# A helical minibinder against a RimI-like acetylase

The starting design is a 79-residue helical minibinder that lays its fourth helix across the target, with its third helix alongside. The target is a ribosomal protein S18 acetylase RimI-like enzyme from Streptosporangiaceae. All structures and outcomes here come from computational prediction, and none has been confirmed by experiment.

Target sequence: MGCVEDTVNGGASVKVRAATVDDIPELVRLREILDRRMRADEGGYPVYDGWQEAYARSLRERMGAPDVAVFVIDRPDGDGLAACGMGFIYERFPGPVLPDGRFGYVLGMTTDPAYRRRGYGRAILEALLDWYRANGVRRVDLHATSDGEPLYRAFGFDAHYPALTWVDPAP

Starting binder sequence: SLEEEFGLSPSQARALRRALALFPGNEDIRKQYLRAFRLANSASEAVREQAYRSVAYELRRAGASDAQTERLVREVRES

Predicted starting complex, target first:
């Protein structure tokens, strides 16, 4: 049960599409699934009230922007989304590795538990990496859940340095 | 010419020329048109669709109505 299975071999293919604003309720639902998953892995993060509305509003404002990709897969057997993932392009000061200062960050990679092991995460990640390539972005980072790490390593993601997080300890 | 400077087909050049007539000197629009043209034959359907949504996004930011945006984006898709 730890391996990602290939997609269907018999006339149906996995179709990754760009999200529309009509997808926002399902994107919020998938984000709740991911958040629960991440909190279970890492012992709970502080969560602020109203994040769902803030998330939905940001999606409405930013979906379609040139520095944002939101990719989804429809459920094969009903209404709603089976999976989603997102890519952002950020700018930092230029340097020897990033002459234009641009790098990518993948987040929001989530597959509905009922639709796992169908290659959906792989298909979305492929589309996101194609999108980065199309934008000339040559370095892409992410934070992996334990479940997602084997997929990302299969694509060549590697941990060069530990990721460290500071959370203000103030009550 | 746009055809020579950017390697565009006549239909691609017409599409971009039309947008720039409405929004003269808009570099964000030009960038997204050129990006969508570059991706037309070499990217996944999802990547092409994101490119068209980014064209629409920049047109709306520049002040295009919904109707103008739909017409202009359709021309990009069909070029």
């Amino acid at each position: 049960m730890g391996c990602v299975e290939d997609t269907v071999n018999g006339g149906a293919s996995v179709k990754v599409r760009a999200a529309t604003v009509d997808d926002i309720p399902e994107l919020v639902r998938l984000r709740e699934i991911l958040d629960r998953r991440m909190r279970a892995d890492e012992g709970g993060y502080p969560v602020y009230d109203g994040w769902q509305e803030a998330y939905a509003r940001s999606l409405r404002e930013r979906m379609g922007a040139p520095d944002v990709a939101v990719f989804v897969i429809d459920r094969p057997d009903g209404d709603g989304l089976a999976a989603c993932g997102m890519g952002f392009i950020y700018e930092r000061f230029p340097g020897p590795v990033l002459p234009d200062g641009r790098f990518g960050y993948v987040l929001g990679m989530t597959t509905d538990p009922a639709y796992r092991r169908r290659g959906y995460g792989r298909a979305i990640l492929e589309a996101l990496l194609d999108w980065y390539r199309a934008n000339g972005v040559r370095r892409v980072d992410l934070h992996a859940t334990s479940d997602g790490e084997p997929l990302y390593r299969a694509f060549g993601f590697d941990a060069h340095y530990p990721a460290l997080t500071w959370v203000d300890p103030a009550p | 010419s746009l055809e020579e400077e950017f390697g565009l087909s006549p239909s691609q050049a017409r599409a971009l020329r039309r947008a720039l007539a409405l929004f003269p000197g808009n570099e964000d629009i030009r960038k997204q048109y050129l990006r969508a043209f570059r991706l037309a034959n070499s990217a996944s359907e999802a990547v092409r669709e994101q490119a068209y949504r980014s064209v629409a996004y920049e047109l709306r930011r520049a002040g295009a109505s919904d109707a103008q945006t739909e017409r202009l984006v359709r021309e990009v898709r069909e070029s």

The site on the target comprises a loop from Val16 to Thr20, a loop from Met63 to Pro66, a strand carrying Val68, Ala69 and Phe71, and a helix running through Asp130, Trp131, Ala134 and Asn135. Each trial mutates the parent sequence, meaning the best binder so far, and is judged against it.

## The centre and flanks of helix 4

Trial 1 combines R38T and E58W. Binder Arg38 hydrogen bonds to the backbone of target Ala134, and Glu58 rests against target Pro66. In the model, the pair leaves the binder far worse at binding. No reliable complex emerges. Threonine may be too short to reach Ala134, or tryptophan too bulky beside the proline.

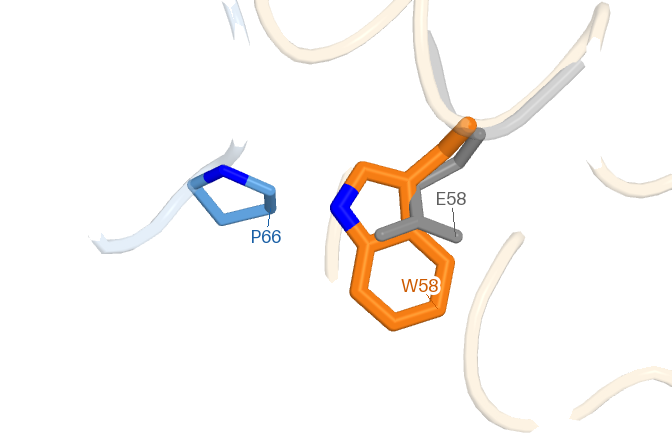
E58W beside target Pro66, overlaid on the parent's pose, with the old side chain gray, the new one orange and target residues blue. In every panel, a dashed line is a polar contact in that particular model; the text follows the consensus of the predictions, so the two can differ.

Trial 2 makes Q50I and Y57T. Binder Gln50 hydrogen bonds to target Trp131 and the backbone of Ala65 and Val68, while packing against Ala69, Phe71 and Trp131. Binder Tyr57 covers target Gly64, Ala65 and Pro66. With these mutations, the binder is predicted to bind less tightly, and its placement becomes uncertain. Isoleucine cannot make glutamine's hydrogen bonds and threonine offers less surface than a ring, so either could contribute.

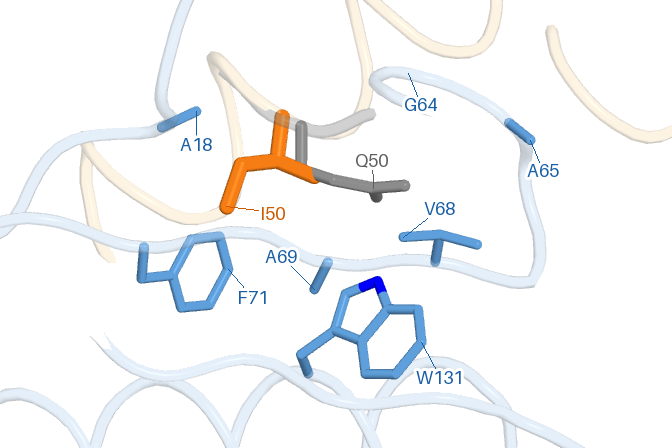
Q50I overlaid on the parent's pose, near target Ala65, Val68, Phe71 and Trp131.

Trial 3 introduces Y57K and E58N, replacing neighbours that both lean on target Pro66. The variant likely ranks far below the parent as a binder, and the model cannot place it with confidence. Aromatic rings stack well on proline and flat stretches of backbone, which a flexible lysine may fail to imitate, although Asn58 could share the blame.

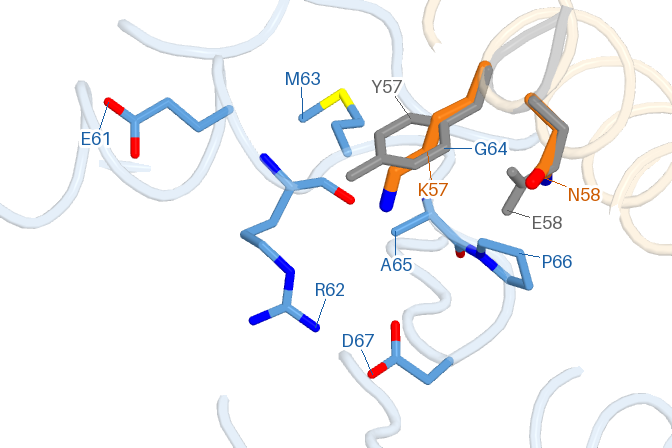
Y57K and E58N overlaid on the parent's pose, beside target Gly64, Ala65 and Pro66.

Trial 4 pairs V47H with E58R. Binder Val47 sits against target Phe71, Asp130 and Trp131, and Glu58 against Pro66. The predicted consequence is a large loss in complex formation, with no dependable pose. A polar histidine ring may fit poorly into valine's largely aromatic surroundings, but its effect cannot be separated from the charge reversal at 58.

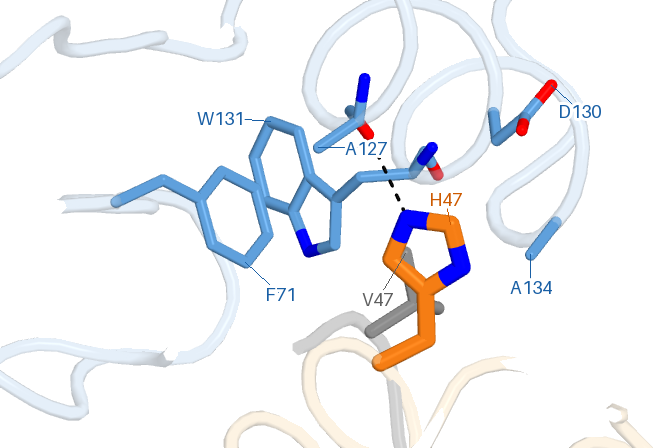
V47H near target Phe71, Asp130 and Trp131.

Trial 5 tests Q50F and Y57L, exchanging the glutamine beside target Trp131 and the tyrosine over the target's Pro66 loop. Predicted binding goes down sharply, and the binder has no clear position. Phenylalanine might seem suited to aromatic neighbours, but like isoleucine it would leave nearby backbone groups without a hydrogen bond partner. The loss of the tyrosine ring may also matter.

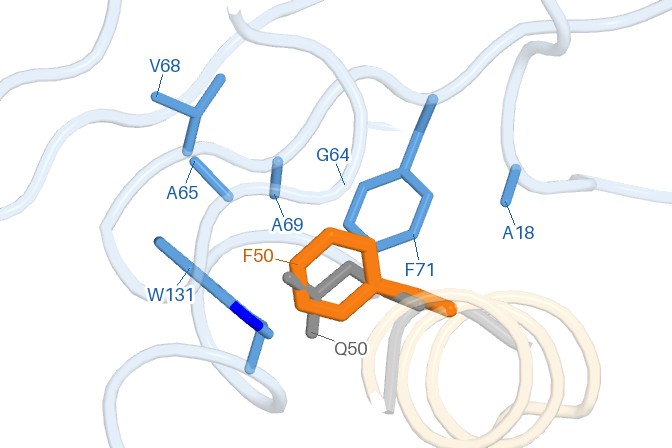
Q50F among target Val68, Ala69, Phe71 and Trp131.

Trial 6 makes R53K and E58P. Binder Arg53 hydrogen bonds to the backbone of target Ala19, while Glu58 touches Pro66. Modelled with the target, the variant is seemingly a much weaker binder, without a trustworthy pose. Lysine keeps arginine's charge, whereas proline lacks the amide hydrogen a helix needs, making distortion of helix 4 the more plausible cause.

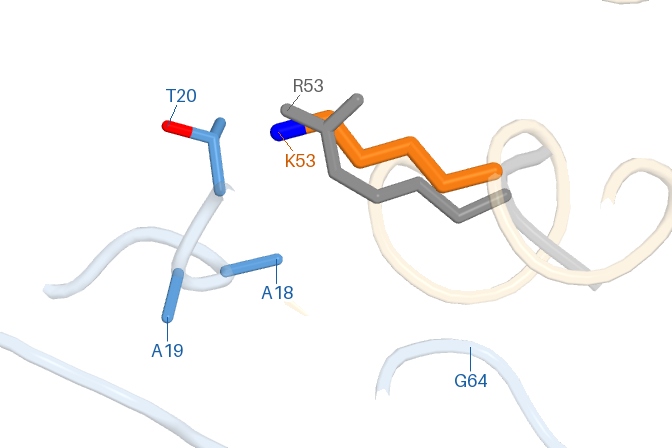
R53K beside target Ala18, Ala19 and Thr20.

Trial 7 is the single mutation V47I, at the valine that meets target Phe71, Asp130 and Trp131. In the model, it leaves the binder no better or worse at binding, so valine stays. Ile47 packs against Asp130 and Trp131 but no longer Phe71. The site apparently accepts an extra carbon without rewarding it.

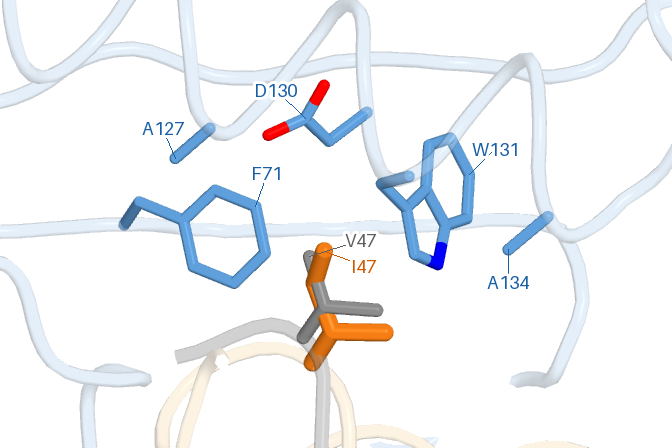
V47I near target Phe71, Asp130 and Trp131.

## The face toward the Pro66 loop

Trial 8 combines Y57N and E58Y, at the two binder residues lying side by side on target Pro66. The binder is predicted to bind far less tightly, and no convincing arrangement is found. A tyrosine at 58 does not appear to replace one at 57, perhaps because one step along a helix turns a side chain by about 100 degrees.

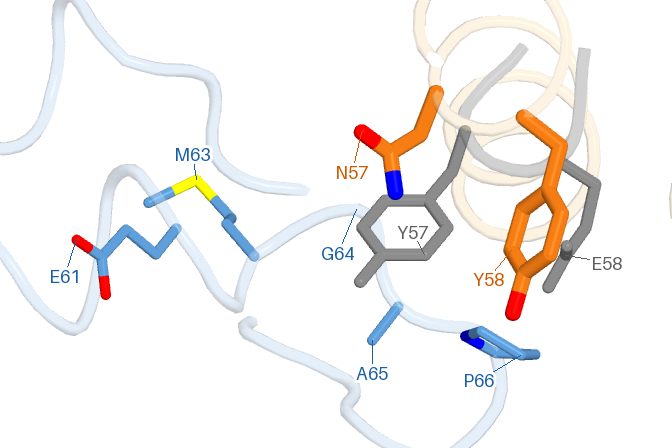
Y57N and E58Y beside target Gly64, Ala65 and Pro66.

Trial 9 makes S54L alone. Binder Ser54 hydrogen bonds to the backbone of target Gly64 and packs against Pro66. The variant likely ranks far below the parent as a binder, and its docking is unresolved. Leucine removes the hydroxyl and adds bulk where the helix runs close to the target loop, probably costing both the bond and the fit.

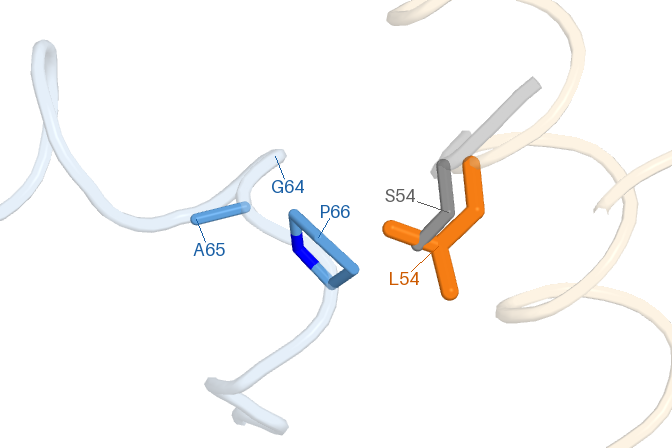
S54L facing target Gly64, Ala65 and Pro66.

Trial 10 introduces S44L and Y57I. Ser44, in a binder loop, only grazes target Ala127 and Asp130, whereas Tyr57 spreads over Gly64 to Pro66. The computed result is a large loss of binding, with no secure pose. Tyr57 has more contact to lose, which suggests that isoleucine is a poor substitute for its flat ring.

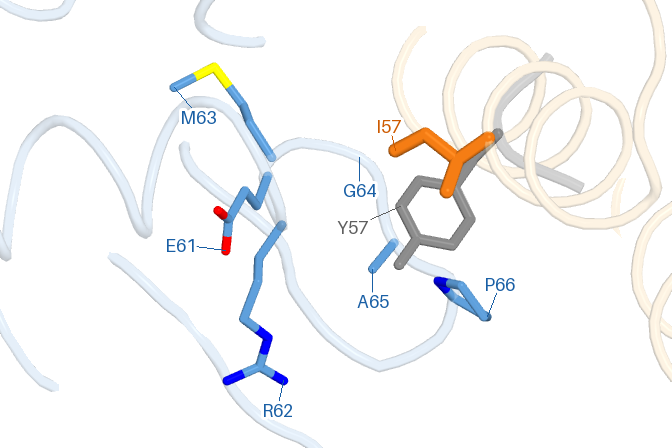
Y57I beside target Gly64, Ala65 and Pro66.

## The two target loops and the periphery

Trial 11 pairs E49Q with S54T. Binder Glu49 just brushes target Ala18, and Ser54 meets Gly64 and Pro66. Predicted binding goes up, and this variant becomes the parent sequence.

Gln49 packs against target Arg17 and hydrogen bonds to the Ala18 backbone, plausibly because an amide can donate a bond where a carboxylate cannot. Thr54 keeps serine's contacts while adding a methyl group. Either mutation may carry the gain, which comes despite binder Gln32 leaving target Pro66, and Arg35 and Gln50 losing their bonds to target Asn135 and Ala65, respectively.

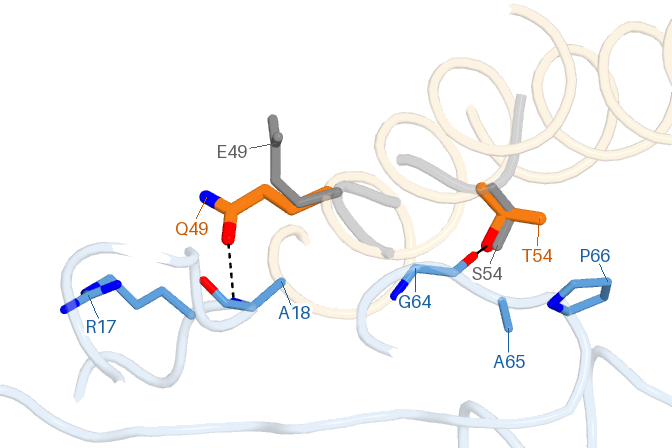
E49Q and S54T, with target Arg17, Ala18, Gly64 and Pro66.

Trial 12 makes D66E in binder helix 5, where the aspartate has no lasting contact with the target. The modelled variant is seemingly no different as a binder and is not kept. Glu66 also stays off the interface, as might be expected of so conservative a change. Elsewhere, binder Arg35 regains its bond to target Asn135 with no evident benefit.

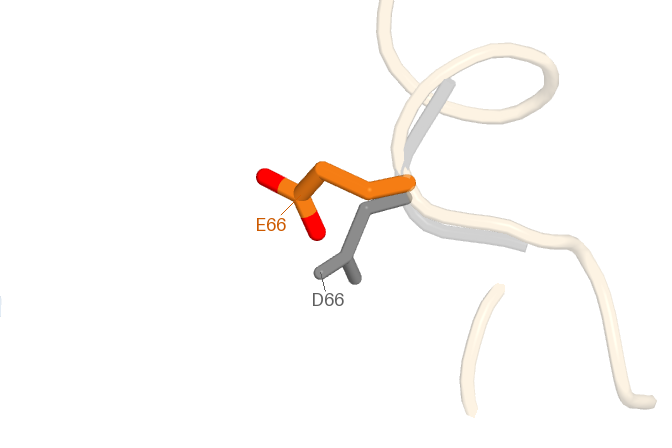
D66E, with no target residue close enough to be drawn.

Trial 13 combines Q49E and T54N. Binder Gln49 engages target Arg17 and Ala18, and Thr54 engages Gly64 and Pro66. In the model, the pair leaves the binder much worse at binding, with no credible pose. The starting design docks with Glu49, so suspicion falls on Asn54, whose amide extends farther than a hydroxyl and may crowd the loop.

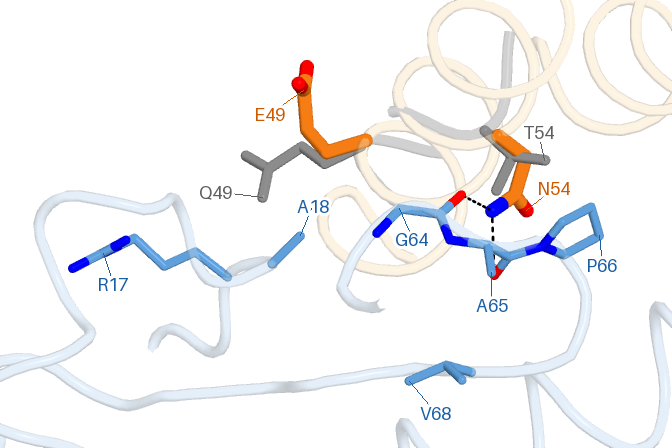
Q49E and T54N, with target Arg17, Ala18, Gly64 and Pro66.

Trial 14 tests E45S and Q49F. Binder Glu45 makes no consistent target contact, while Gln49 lies on target Arg17 and bonds to the Ala18 backbone. The binder is predicted to bind less tightly, and its orientation is uncertain. Phenylalanine cannot make that hydrogen bond, a likely explanation, though an effect of Ser45 is not excluded.

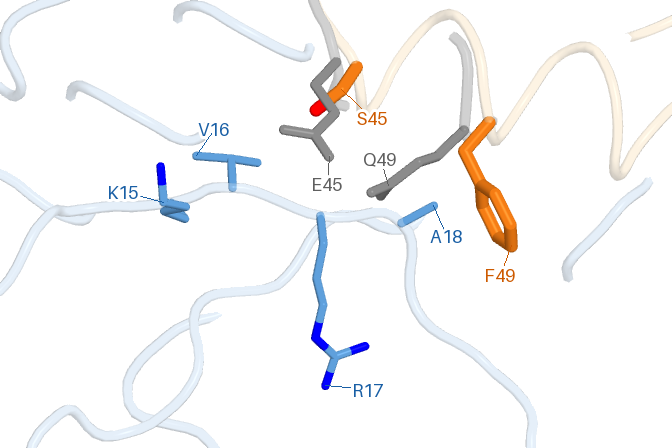
Q49F and E45S near target Val16, Arg17 and Ala18.

Trial 15 makes R35N and S44L. In this parent, binder Arg35 only skims target Trp131, Ala134 and Asn135, and Ser44 skims Asp130. The variant likely ranks alongside the parent as a binder, so neither mutation is retained. Asn35 remains marginal, and Leu44 packs against target Ala127 and Asp130 without a net gain. Its tolerance here points further toward Y57I as the problem in trial 10.

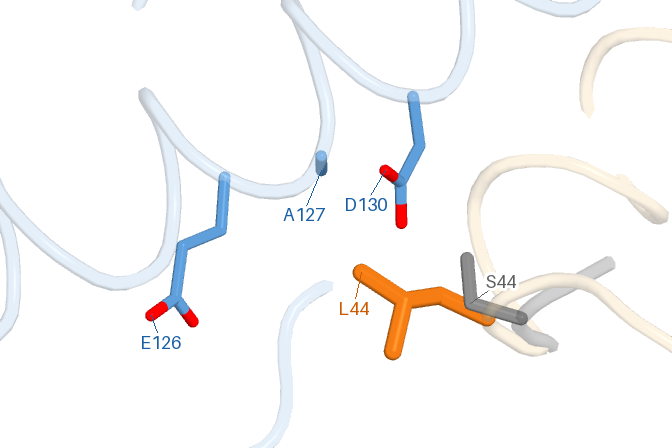
S44L beside target Glu126, Ala127 and Asp130.

## The backbone contacts of helix 4

Trial 16 is the single mutation R53Q. Binder Arg53 now packs against target Ala18 and hydrogen bonds to the Ala19 backbone. The prediction is a gain in complex formation, and Gln53 joins the parent sequence.

Glutamine keeps the Ala19 bond but gives up the Ala18 packing, while binder Gln50 gains a bond to target Trp131. A positive charge is evidently unnecessary here. The shorter side chain may let the helix settle better, although the contacts do not establish this.

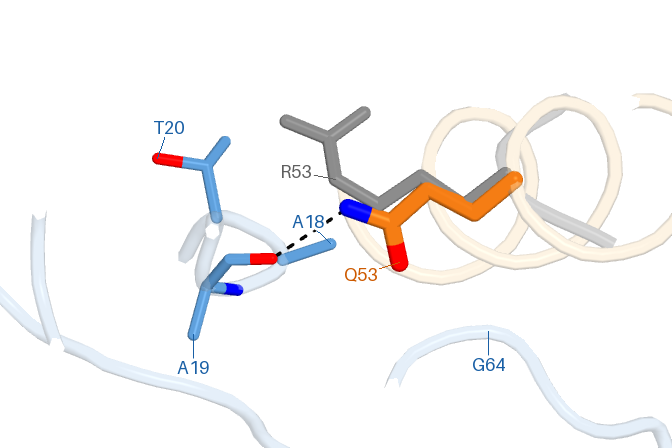
R53Q beside target Ala18, Ala19 and Thr20.

Trial 17 combines Q53R and T54N, at the residues bonded to the backbone of target Ala19 and Gly64, respectively. Predicted binding goes down steeply, and no reliable complex forms in the model. This sequence differs from the well-docked design of trial 11 only by Asn54, implicating that residue. Asparagine and leucine both branch farther from the backbone than threonine does, so the space is probably too tight for them.

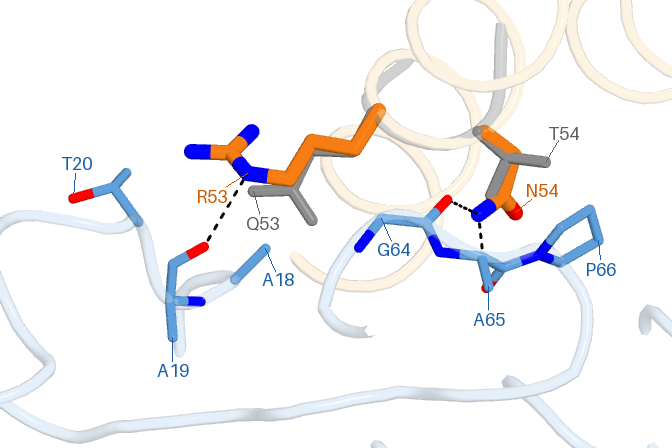
Q53R and T54N, with target Ala19, Gly64 and Pro66.

Trial 18 introduces R35K and Q50K. Binder Arg35 makes only glancing contact with target Trp131 and Asn135. Gln50 bonds to target Trp131 and the Ala65 and Val68 backbone, and packs against Ala69, Phe71 and Trp131. The modelled variant is seemingly a stronger binder, and both mutations are kept.

Lys35 hydrogen bonds to target Asn135. Lys50 preserves the packing and, while losing the Trp131 bond, reaches the backbone of target Met63, Gly64, Ala65 and Val68. Its hydrocarbon stem probably suits the aromatic wall while its charged tip satisfies a cluster of carbonyl oxygens, something isoleucine and phenylalanine cannot do. The contributions of the two lysines remain unseparated.

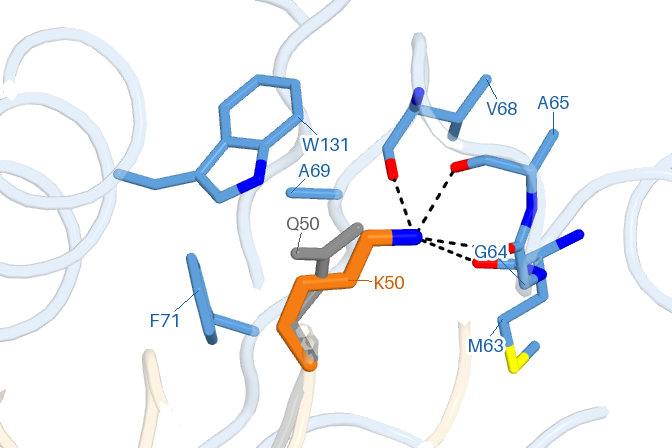
Q50K among target Met63, Gly64, Ala65, Val68, Phe71 and Trp131.

## The interface as a whole

The best design is that of trial 18, carrying R35K, E49Q, Q50K, R53Q and S54T. It has a confidently modelled interface and is predicted to bind far better than the starting design.

Final binder sequence: SLEEEFGLSPSQARALRRALALFPGNEDIRKQYLKAFRLANSASEAVRQKAYQTVAYELRRAGASDAQTERLVREVRES

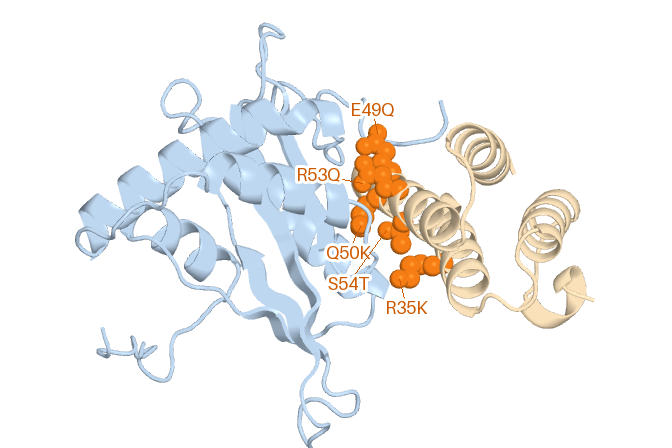
The final complex, with the target pale blue, the binder pale orange and side chains that differ from the start shown as orange spheres.

The predictions favor a helix that offers hydrogen bonds to the target's exposed backbone. At the centre, binder position 50 suits a long side chain with a donor tip, lysine in the best design, lying against target Phe71 and Trp131. Glutamines at 49 and 53 reach the backbone of target Ala18 and Ala19. Position 54 needs a small hydroxyl-bearing residue, threonine or serine, against target Gly64 and Pro66.

Packing surrounds these bonds. Binder Ala46 meets target Val16, Arg17 and Phe71, and valine or isoleucine at 47 meets Asp130 and Trp131. Tyr57 covers the target's Pro66 loop, while on binder helix 3, Leu39 rests on target Ala134 and Lys35 bonds to Asn135.

The predictions most clearly disfavor leucine or asparagine at 54. They also argue against purely hydrophobic residues at 49 or 50, histidine at 47, proline within helix 4 and replacement of Tyr57 or Glu58, though these warnings all rest on paired mutations. The peripheral changes tried at binder positions 44 and 66 bring no predicted gain.